# Side-chain changes in a minibinder against CG30010

The target was UPF0598 protein CG30010, from Protostomia: MILIHRSMRFILTRFASTLSTPYVQGQSPRKNLREYFYFVDHNGMLFLDDARMKNFTSCFKDKEFLIFFFKRIRPNETERYPEFPYISLCGRERNYIRCDDTPLVFTHVKQMADLKNQNGDGEDAFCYGHAGDLMHLPFKPDKLFMSPQTGRVYHPCEERFGSVGLVMSKLAIEISPRFTFEHGDGKPPTKFEWKGKVHDLDNQWYFKYRSRDDVTTANVDI

The starting design was a 64-residue minibinder: LEEAIRGTERAIRATQAAIEAVKRIKPDGEEDALDKDRAFFRGQRLLKRLQDLLSYLRYVEDNQ

Co-folded model of the target and the binder:
């Protein structure tokens, strides 16, 4: 009885996992609909989801393709493949996207000259998606958030990407000395230095989107 | 094995050339623009598959 019960749970778990992931690249569930499946890793590199190896040699690198792909990303509201939270729409093609963390991953900051802003807090560009400087949004130093549990750093982005963008690990390590931990390493930092200015961090924006998944973030403002 | 590697390399070059040709298409109207985008995406996916295959074939060659 007990052994049969545990074996049945194992079998059912395998069936559920198989049913939630089965697909064929280019499948056509109905006339005039094609479905494709992609993965975005923690470095922001784009892969076919079924790629055998997911490393630099197997990611999509064509910048024009990446620009077209990312321009069309939005939440997956199709009721198909909920394990792929995002979709890039290309006419009759649905390009489902799942992620290690977020579909938008920031890779570097580029200074954008702005003669209207003399205090150094102008519109530096936060570049993402490995398309060089071609895909970017305004860098807001006071909106950086570091998770005390994972050490991952985040920045706001457009709602179509889920409003939370991951900062690539290499960049997060590079900027980590600029954070000030007024409440110890177990709590989010409260200040960030950028271009000679110390910014007070607005850690509250992050909890609009991810409070369920980060137990330690409940202590942010203490 | 060598013929498979060389055949895959030729297919990669042909696919890259086809992608560049698709990029140069100037679409006439919205339907034509969608067709161009689909061809571009199809080319990119094929290129990835061929590059993955080439990597595997070279691994097999190196471990003979």
């Amino acid at each position: 009885m007990i052994l049969i019960h545990r074996s049945m749970r194992f079998i059912l778990t395998r069936f559920a996992s198989t049913l939630s992931t089965p697909y064929v690249q280019g499948q056509s569930p109905r006339k005039n609909l094609r479905e494709y499946f992609y993965f975005v890793d923690h470095n922001g590199m784009l892969f076919l989801d079924d790629a055998r190896m997911k490393n630099f040699t197997s990611c999509f690198k064509d910048k024009e393709f990446l620009i077209f792909f990312f321009k069309r990303i939005r939440p997956n509201e199709t009721e198909r493949y909920p394990e792929f939270p995002y979709i890039s729409l290309c006419g009759r093609e649905r390009n489902y996207i799942r992620c290690d963390d977020t579909p938008l991953v920031f890779t570097h900051v580029k200074q954008m000259a702005d003669l209207k802003n003399q205090n150094g807090d102008g519109e530096d560009a936060f570049c993402y998606g490995h398309a060089g400087d071609l895909m970017h949004l305004p860098f807001k130093p006071d909106k950086l958030f570091m998770s005390p549990q994972t050490g991952r750093v985040y920045h706001p982005c457009e709602e179509r990407f889920g409003s939370v963008g991951l900062v690539m690990s290499k960049l997060a390590i590079e900027i980590s000395p600029r954070f000030t931990f007024e409440h110890g390493d177990g709590k989010p930092p409260t200040k960030f230095e950028w271009k000679g200015k110390v910014h007070d961090l607005d850690n509250q924006w992050y909890f609009k989107y991810r409070s369920r998944d980060d137990v330690t973030t409940a202590n942010v403002d203490i | 094995l060598e013929e498979a590697i060389r055949g895959t390399e030729r297919a990669i070059r042909a696919t890259q050339a086809a992608i560049e040709a698709v990029k140069r298409i100037k679409p006439d109207g919205e339907e034509d623009a969608l067709d161009k985008d689909r061809a571009f995406f199809r080319g990119q996916r094929l290129l990835k598959r061929l590059q993955d295959l080439l990597s595997y074939l070279r691994y097999v060659e190196d471990n003979q």

All structures and outcomes here were computed from models of the complex, and none was measured.

The binder rested mainly on its second helix. Its Phe40 and Phe41 lay against Phe65 and Phe68 of a target helix, while its Gln44 hydrogen-bonded to target Asp62. Charged side chains surrounded this aromatic patch, including Lys23 from the binder's first helix, which paired with the same aspartate.

Each variant was compared with the reference, the best design up to that point. All changes lay in the binder's second helix.

## 1. Arginine 45 to isoleucine

Changing arginine 45 to isoleucine left predicted binding about the same. Isoleucine still touched target Tyr36 and Leu48, but gave up hydrogen bonds to Tyr36 and Tyr38 and a salt bridge to Glu93. Binder Arg38 took over that bridge, which may have compensated. The starting design remained the reference.

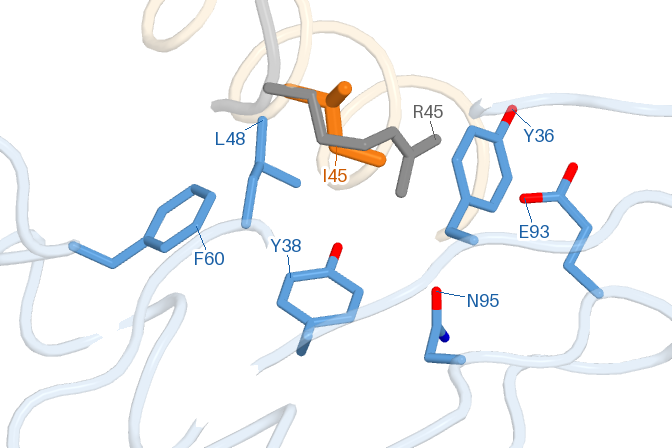
Arginine 45 (old side chain, gray) to isoleucine (new, orange), with target residues including Tyr36, Tyr38 and Glu93 in blue. The close-ups each come from a single predicted structure, whose polar contacts are dashed; the description keeps to bonds found in a majority of the models.

## 2. Positions 37, 38 and 42

Together, aspartate 37 to tyrosine, arginine 38 to aspartate and arginine 42 to aspartate greatly increased predicted affinity. Position 37 traded a salt bridge with target Arg72 for packing against Phe68. Arg38 had leaned on target Glu93, and Arg42 had lacked a stable partner. Both aspartates now paired with target Arg34, and Asp38 also with Arg92, which binder Leu34 and Asp35 reached too.

Negative charge probably suited these target arginines despite the nearby Glu93, although no single change could be credited. This variant became the reference.

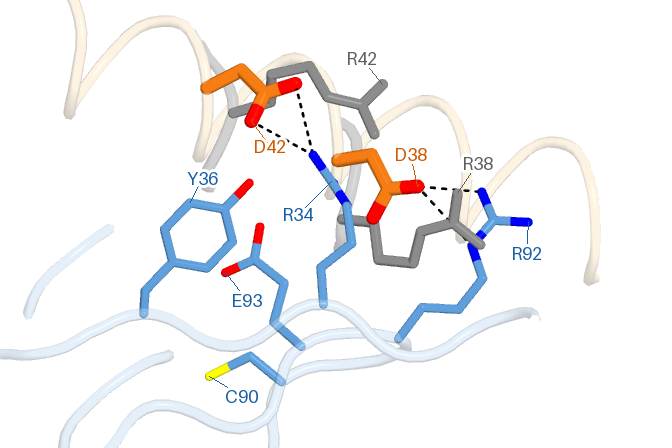
Arginines 38 and 42 to aspartate, with target Arg34, Arg92 and Glu93.

## 3. Asparagine 63 to arginine

Predicted affinity held steady on changing asparagine 63 to arginine. Neither side chain engaged the target consistently from this spot near the binder's C-terminus, and the change was dropped.

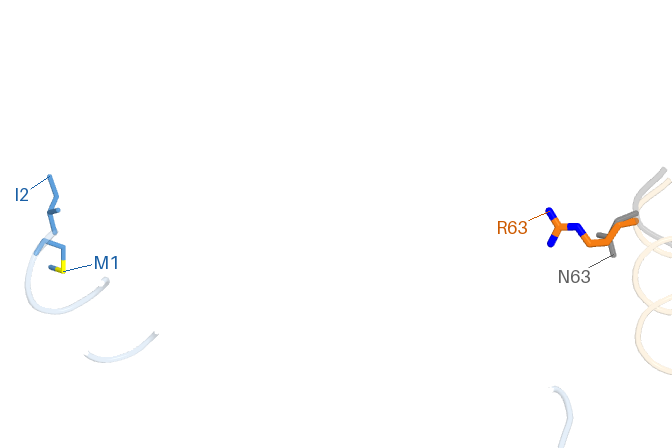
Asparagine 63 to arginine, with target Met1 and Ile2.

## 4. Positions 34, 40 and 62

Combining leucine 34 to arginine, phenylalanine 40 to leucine and aspartate 62 to valine reduced predicted binding. Position 34 lost its hold on target Gly91 and Arg92, and position 40 on Asp62, Glu64 and Phe65. Binder position 62 had no lasting contact either way. Repulsion from target Arg92 and leucine's shorter reach were both plausible causes. The reference stood.

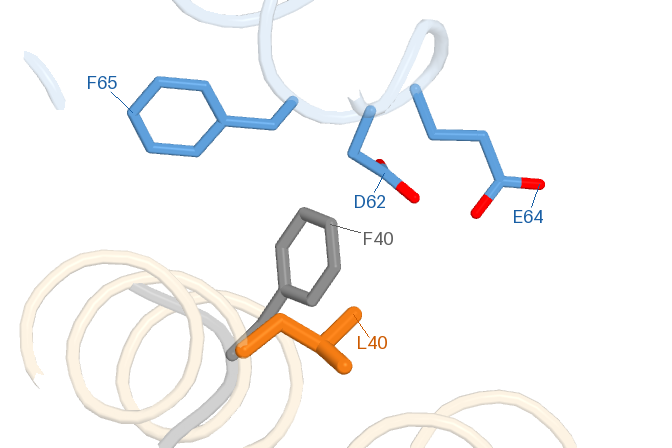
Phenylalanine 40 to leucine, with target Asp62, Glu64 and Phe65.

## 5. Tyrosine 37 to leucine

With tyrosine 37 changed to leucine, predicted binding improved. Leucine kept the contact with target Phe68 and also touched Cys90, suggesting that a smaller side chain fitted better between the target's helix and strand. Leu37 was carried forward.

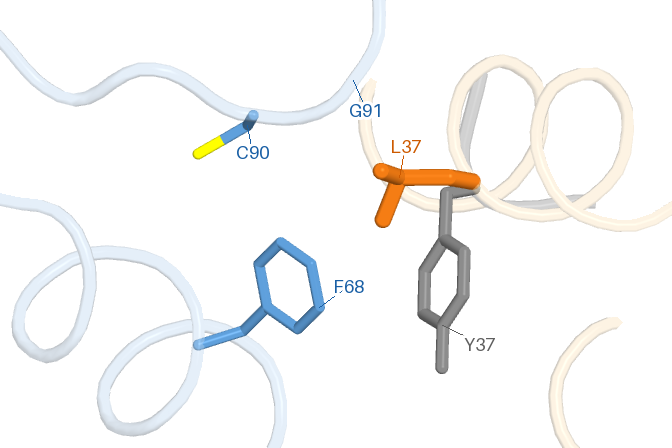
Tyrosine 37 to leucine, with target Phe68, Cys90 and Gly91.

## 6. Glutamate 31 to phenylalanine

Glutamate 31 to phenylalanine made little difference to predicted affinity. A salt bridge with target Arg92 disappeared, and the ring found no regular partner. The bridge may have been dispensable, or offset by new contacts between binder Asp52 and target Arg52. Glu31 was retained.

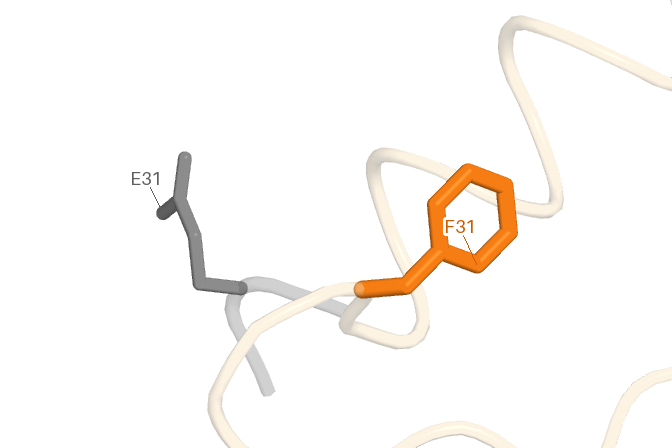
Glutamate 31 to phenylalanine, with the old binder overlaid on the new pose and no target residue near enough to draw.

## 7. Aspartate 42 to histidine

Predicted binding was essentially unchanged by aspartate 42 to histidine. Histidine only grazed target Tyr36, and the attraction to Arg34 vanished along with the like-charge proximity to Glu93. Those effects perhaps cancelled. The reference kept Asp42.

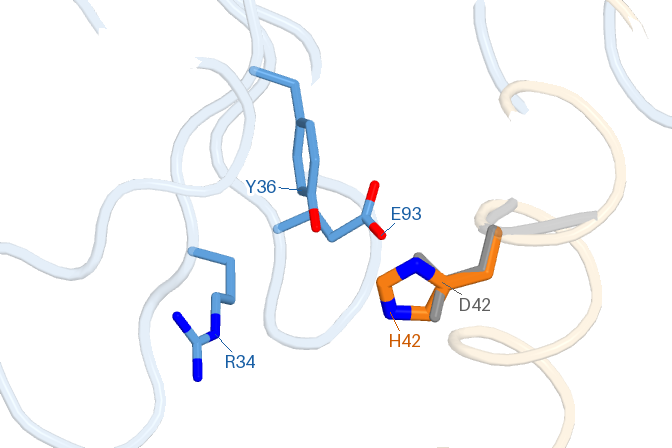
Aspartate 42 to histidine, with target Arg34, Tyr36 and Glu93.

## 8. Positions 40, 41 and 52

With phenylalanine 40 to tryptophan, phenylalanine 41 to tyrosine and aspartate 52 to serine, predicted affinity decreased sharply. Both rings kept their partners, Trp40 added target Phe68, and position 52 remained marginal. Binder Gln44 lost target Phe60, and binder Lys23 switched its salt bridge from Asp62 to Glu64.

These shifts hardly explained so large a loss. Burying tyrosine's hydroxyl or accommodating tryptophan's bulk might have been costly, but neither was tested alone. None of the changes was kept.

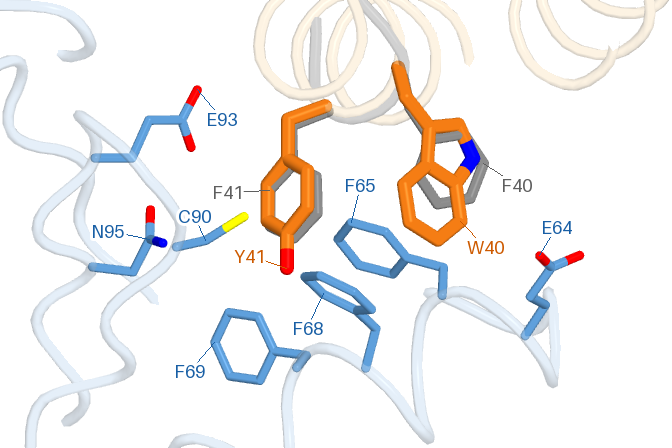
Phenylalanine 40 to tryptophan and phenylalanine 41 to tyrosine, with target Phe65, Phe68 and Phe69.

## 9. Arginine 49 to glutamine

After arginine 49 was changed to glutamine, predicted affinity stayed about level. The salt bridge to Asp50 in a target loop was lost, and contact with target Leu48 faded. Binder Asp52 gained a hydrogen bond to the backbone of target Arg52, possibly making up the difference. Arg49 stayed.

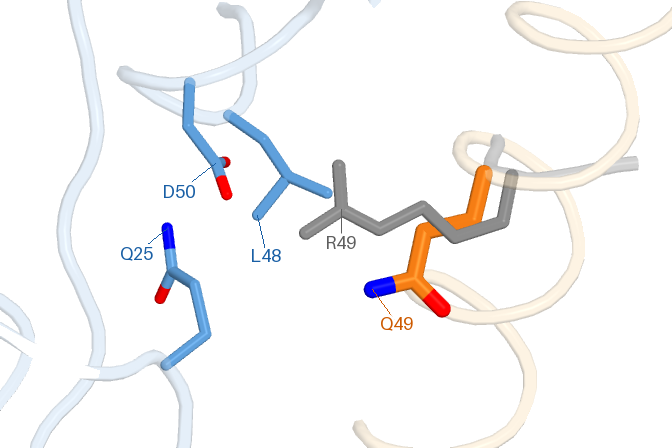
Arginine 49 to glutamine, with target Gln25, Leu48 and Asp50.

## 10. Phenylalanine 41 to leucine

Phenylalanine 41 to leucine decreased predicted affinity. Leucine still met target Phe65 and Glu93 but no longer Phe68 or Cys90, and binder Arg45 lost its hydrogen bond to target Tyr36. The broad ring apparently filled this pocket more completely, and it was retained.

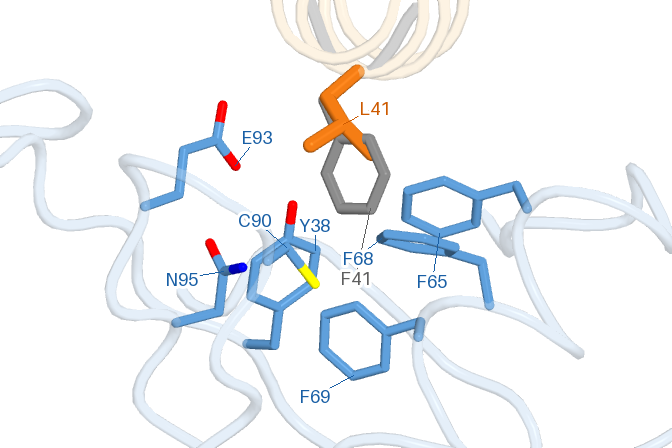
Phenylalanine 41 to leucine, with target Phe65, Phe68, Cys90 and Glu93.

## 11. Positions 35, 49 and 55

Aspartate 35 to alanine, arginine 49 to glutamine and serine 55 to alanine left predicted binding much as before. Salt bridges to target Arg92 and Asp50 were lost. Ala55 settled against target Met53, whereas serine had only brushed Thr57, and binder Asp52 engaged target Ala51 and Arg52. Gains along that loop may have balanced the losses. The variant was set aside.

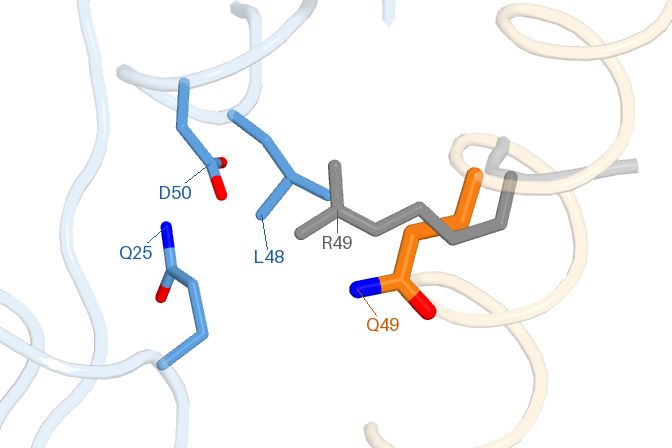
Arginine 49 to glutamine in this combination, with target Gln25, Leu48 and Asp50.

## 12. Lysine 48 to valine

When lysine 48 was changed to valine, predicted affinity increased. Lysine had lain along target Cys59 and Phe60, whereas valine sat against target Leu48 and Phe60. A compact nonpolar group probably matched this hydrophobic surface better than a long charged one. Binder Gln51 also reached target Thr57, and Asp52 hydrogen-bonded to the backbone of target Arg52. This became the reference.

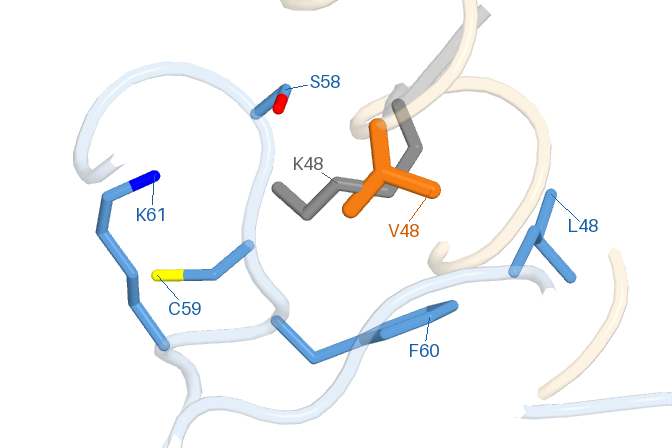
Lysine 48 to valine, with target Leu48, Cys59, Phe60 and Lys61.

## 13. Positions 40, 49 and 55

A variant carrying phenylalanine 40 to serine, arginine 49 to alanine and serine 55 to phenylalanine showed reduced predicted binding. Position 40 let go of target Glu64 and Phe65, and position 49 of Leu48 and Asp50. Phe55 stayed against target Met53 and Thr57 but lacked serine's hydrogen bond to Asn55. Since position 49 had tolerated glutamine, losing the ring at 40 was a reasonable but unproven suspect. The reference was kept.

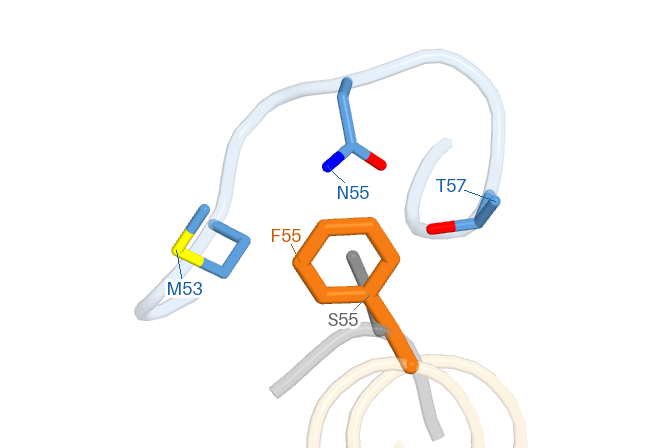
Serine 55 to phenylalanine, with target Met53, Asn55 and Thr57.

## 14. Aspartate 35 to asparagine

Aspartate 35 to asparagine had no clear effect on predicted binding. A hydrogen bond replaced the salt bridge to target Arg92, while binder Asp42 paired with target Arg34. A neutral polar group seemed sufficient here, but it was not adopted.

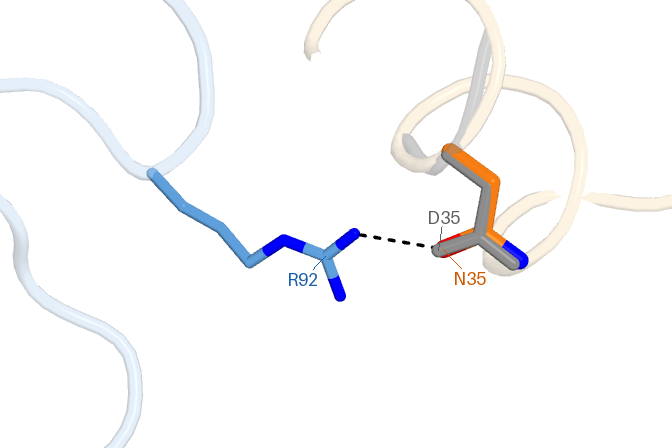
Aspartate 35 to asparagine, with target Arg92.

## 15. Leucine 37 to asparagine

Changing leucine 37 to asparagine gave similar predicted affinity. Asparagine preserved the contact with target Phe68 and hydrogen-bonded to the backbone of Cys90. As leucine had outperformed tyrosine, size may have mattered more than hydrophobicity. Leu37 remained.

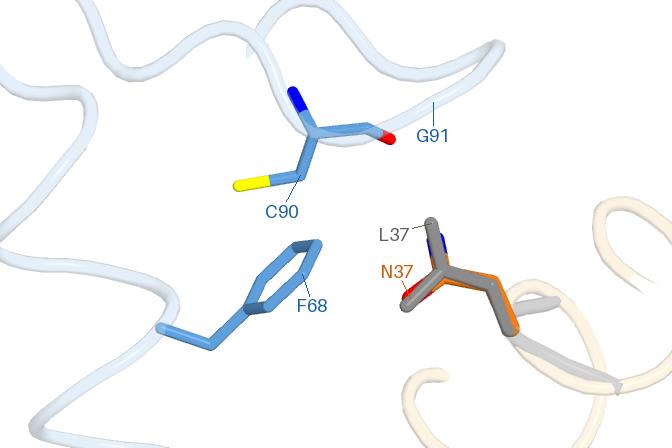
Leucine 37 to asparagine, with target Phe68, Cys90 and Gly91.

## The final design and what the target favors

Variant 12 was the best overall: LEEAIRGTERAIRATQAAIEAVKRIKPDGEEDALDKLDAFFDGQRLLVRLQDLLSYLRYVEDNQ

It carried Leu37, Asp38, Asp42 and Val48. Its predicted binding was greatly improved over the start, and its interface was modelled with confidence.

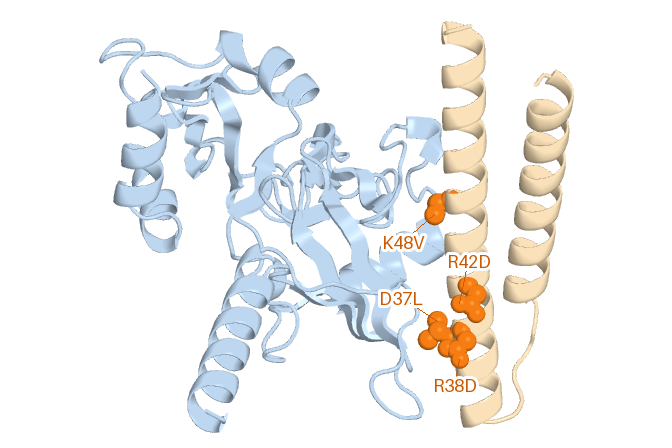
The final complex, with the target pale blue, the binder pale orange and side chains that differ from the start as orange spheres.

The predictions favored a nonpolar core: binder Phe41 against target Phe65, Phe68 and Cys90, a medium-sized side chain at 37, and valine at 48 against target Leu48 and Phe60. Binder Phe40 probably belonged to this core, since every variant replacing it fared worse, though always alongside other changes.

Facing target Arg34 and Arg92, the models appeared to prefer an acidic patch around binder position 38, while individual salt bridges from 31, 35, 42, 45 and 49 were expendable. They argued against shrinking Phe41 and, less certainly, against enlarging both central rings or placing arginines at 34, 38 and 42.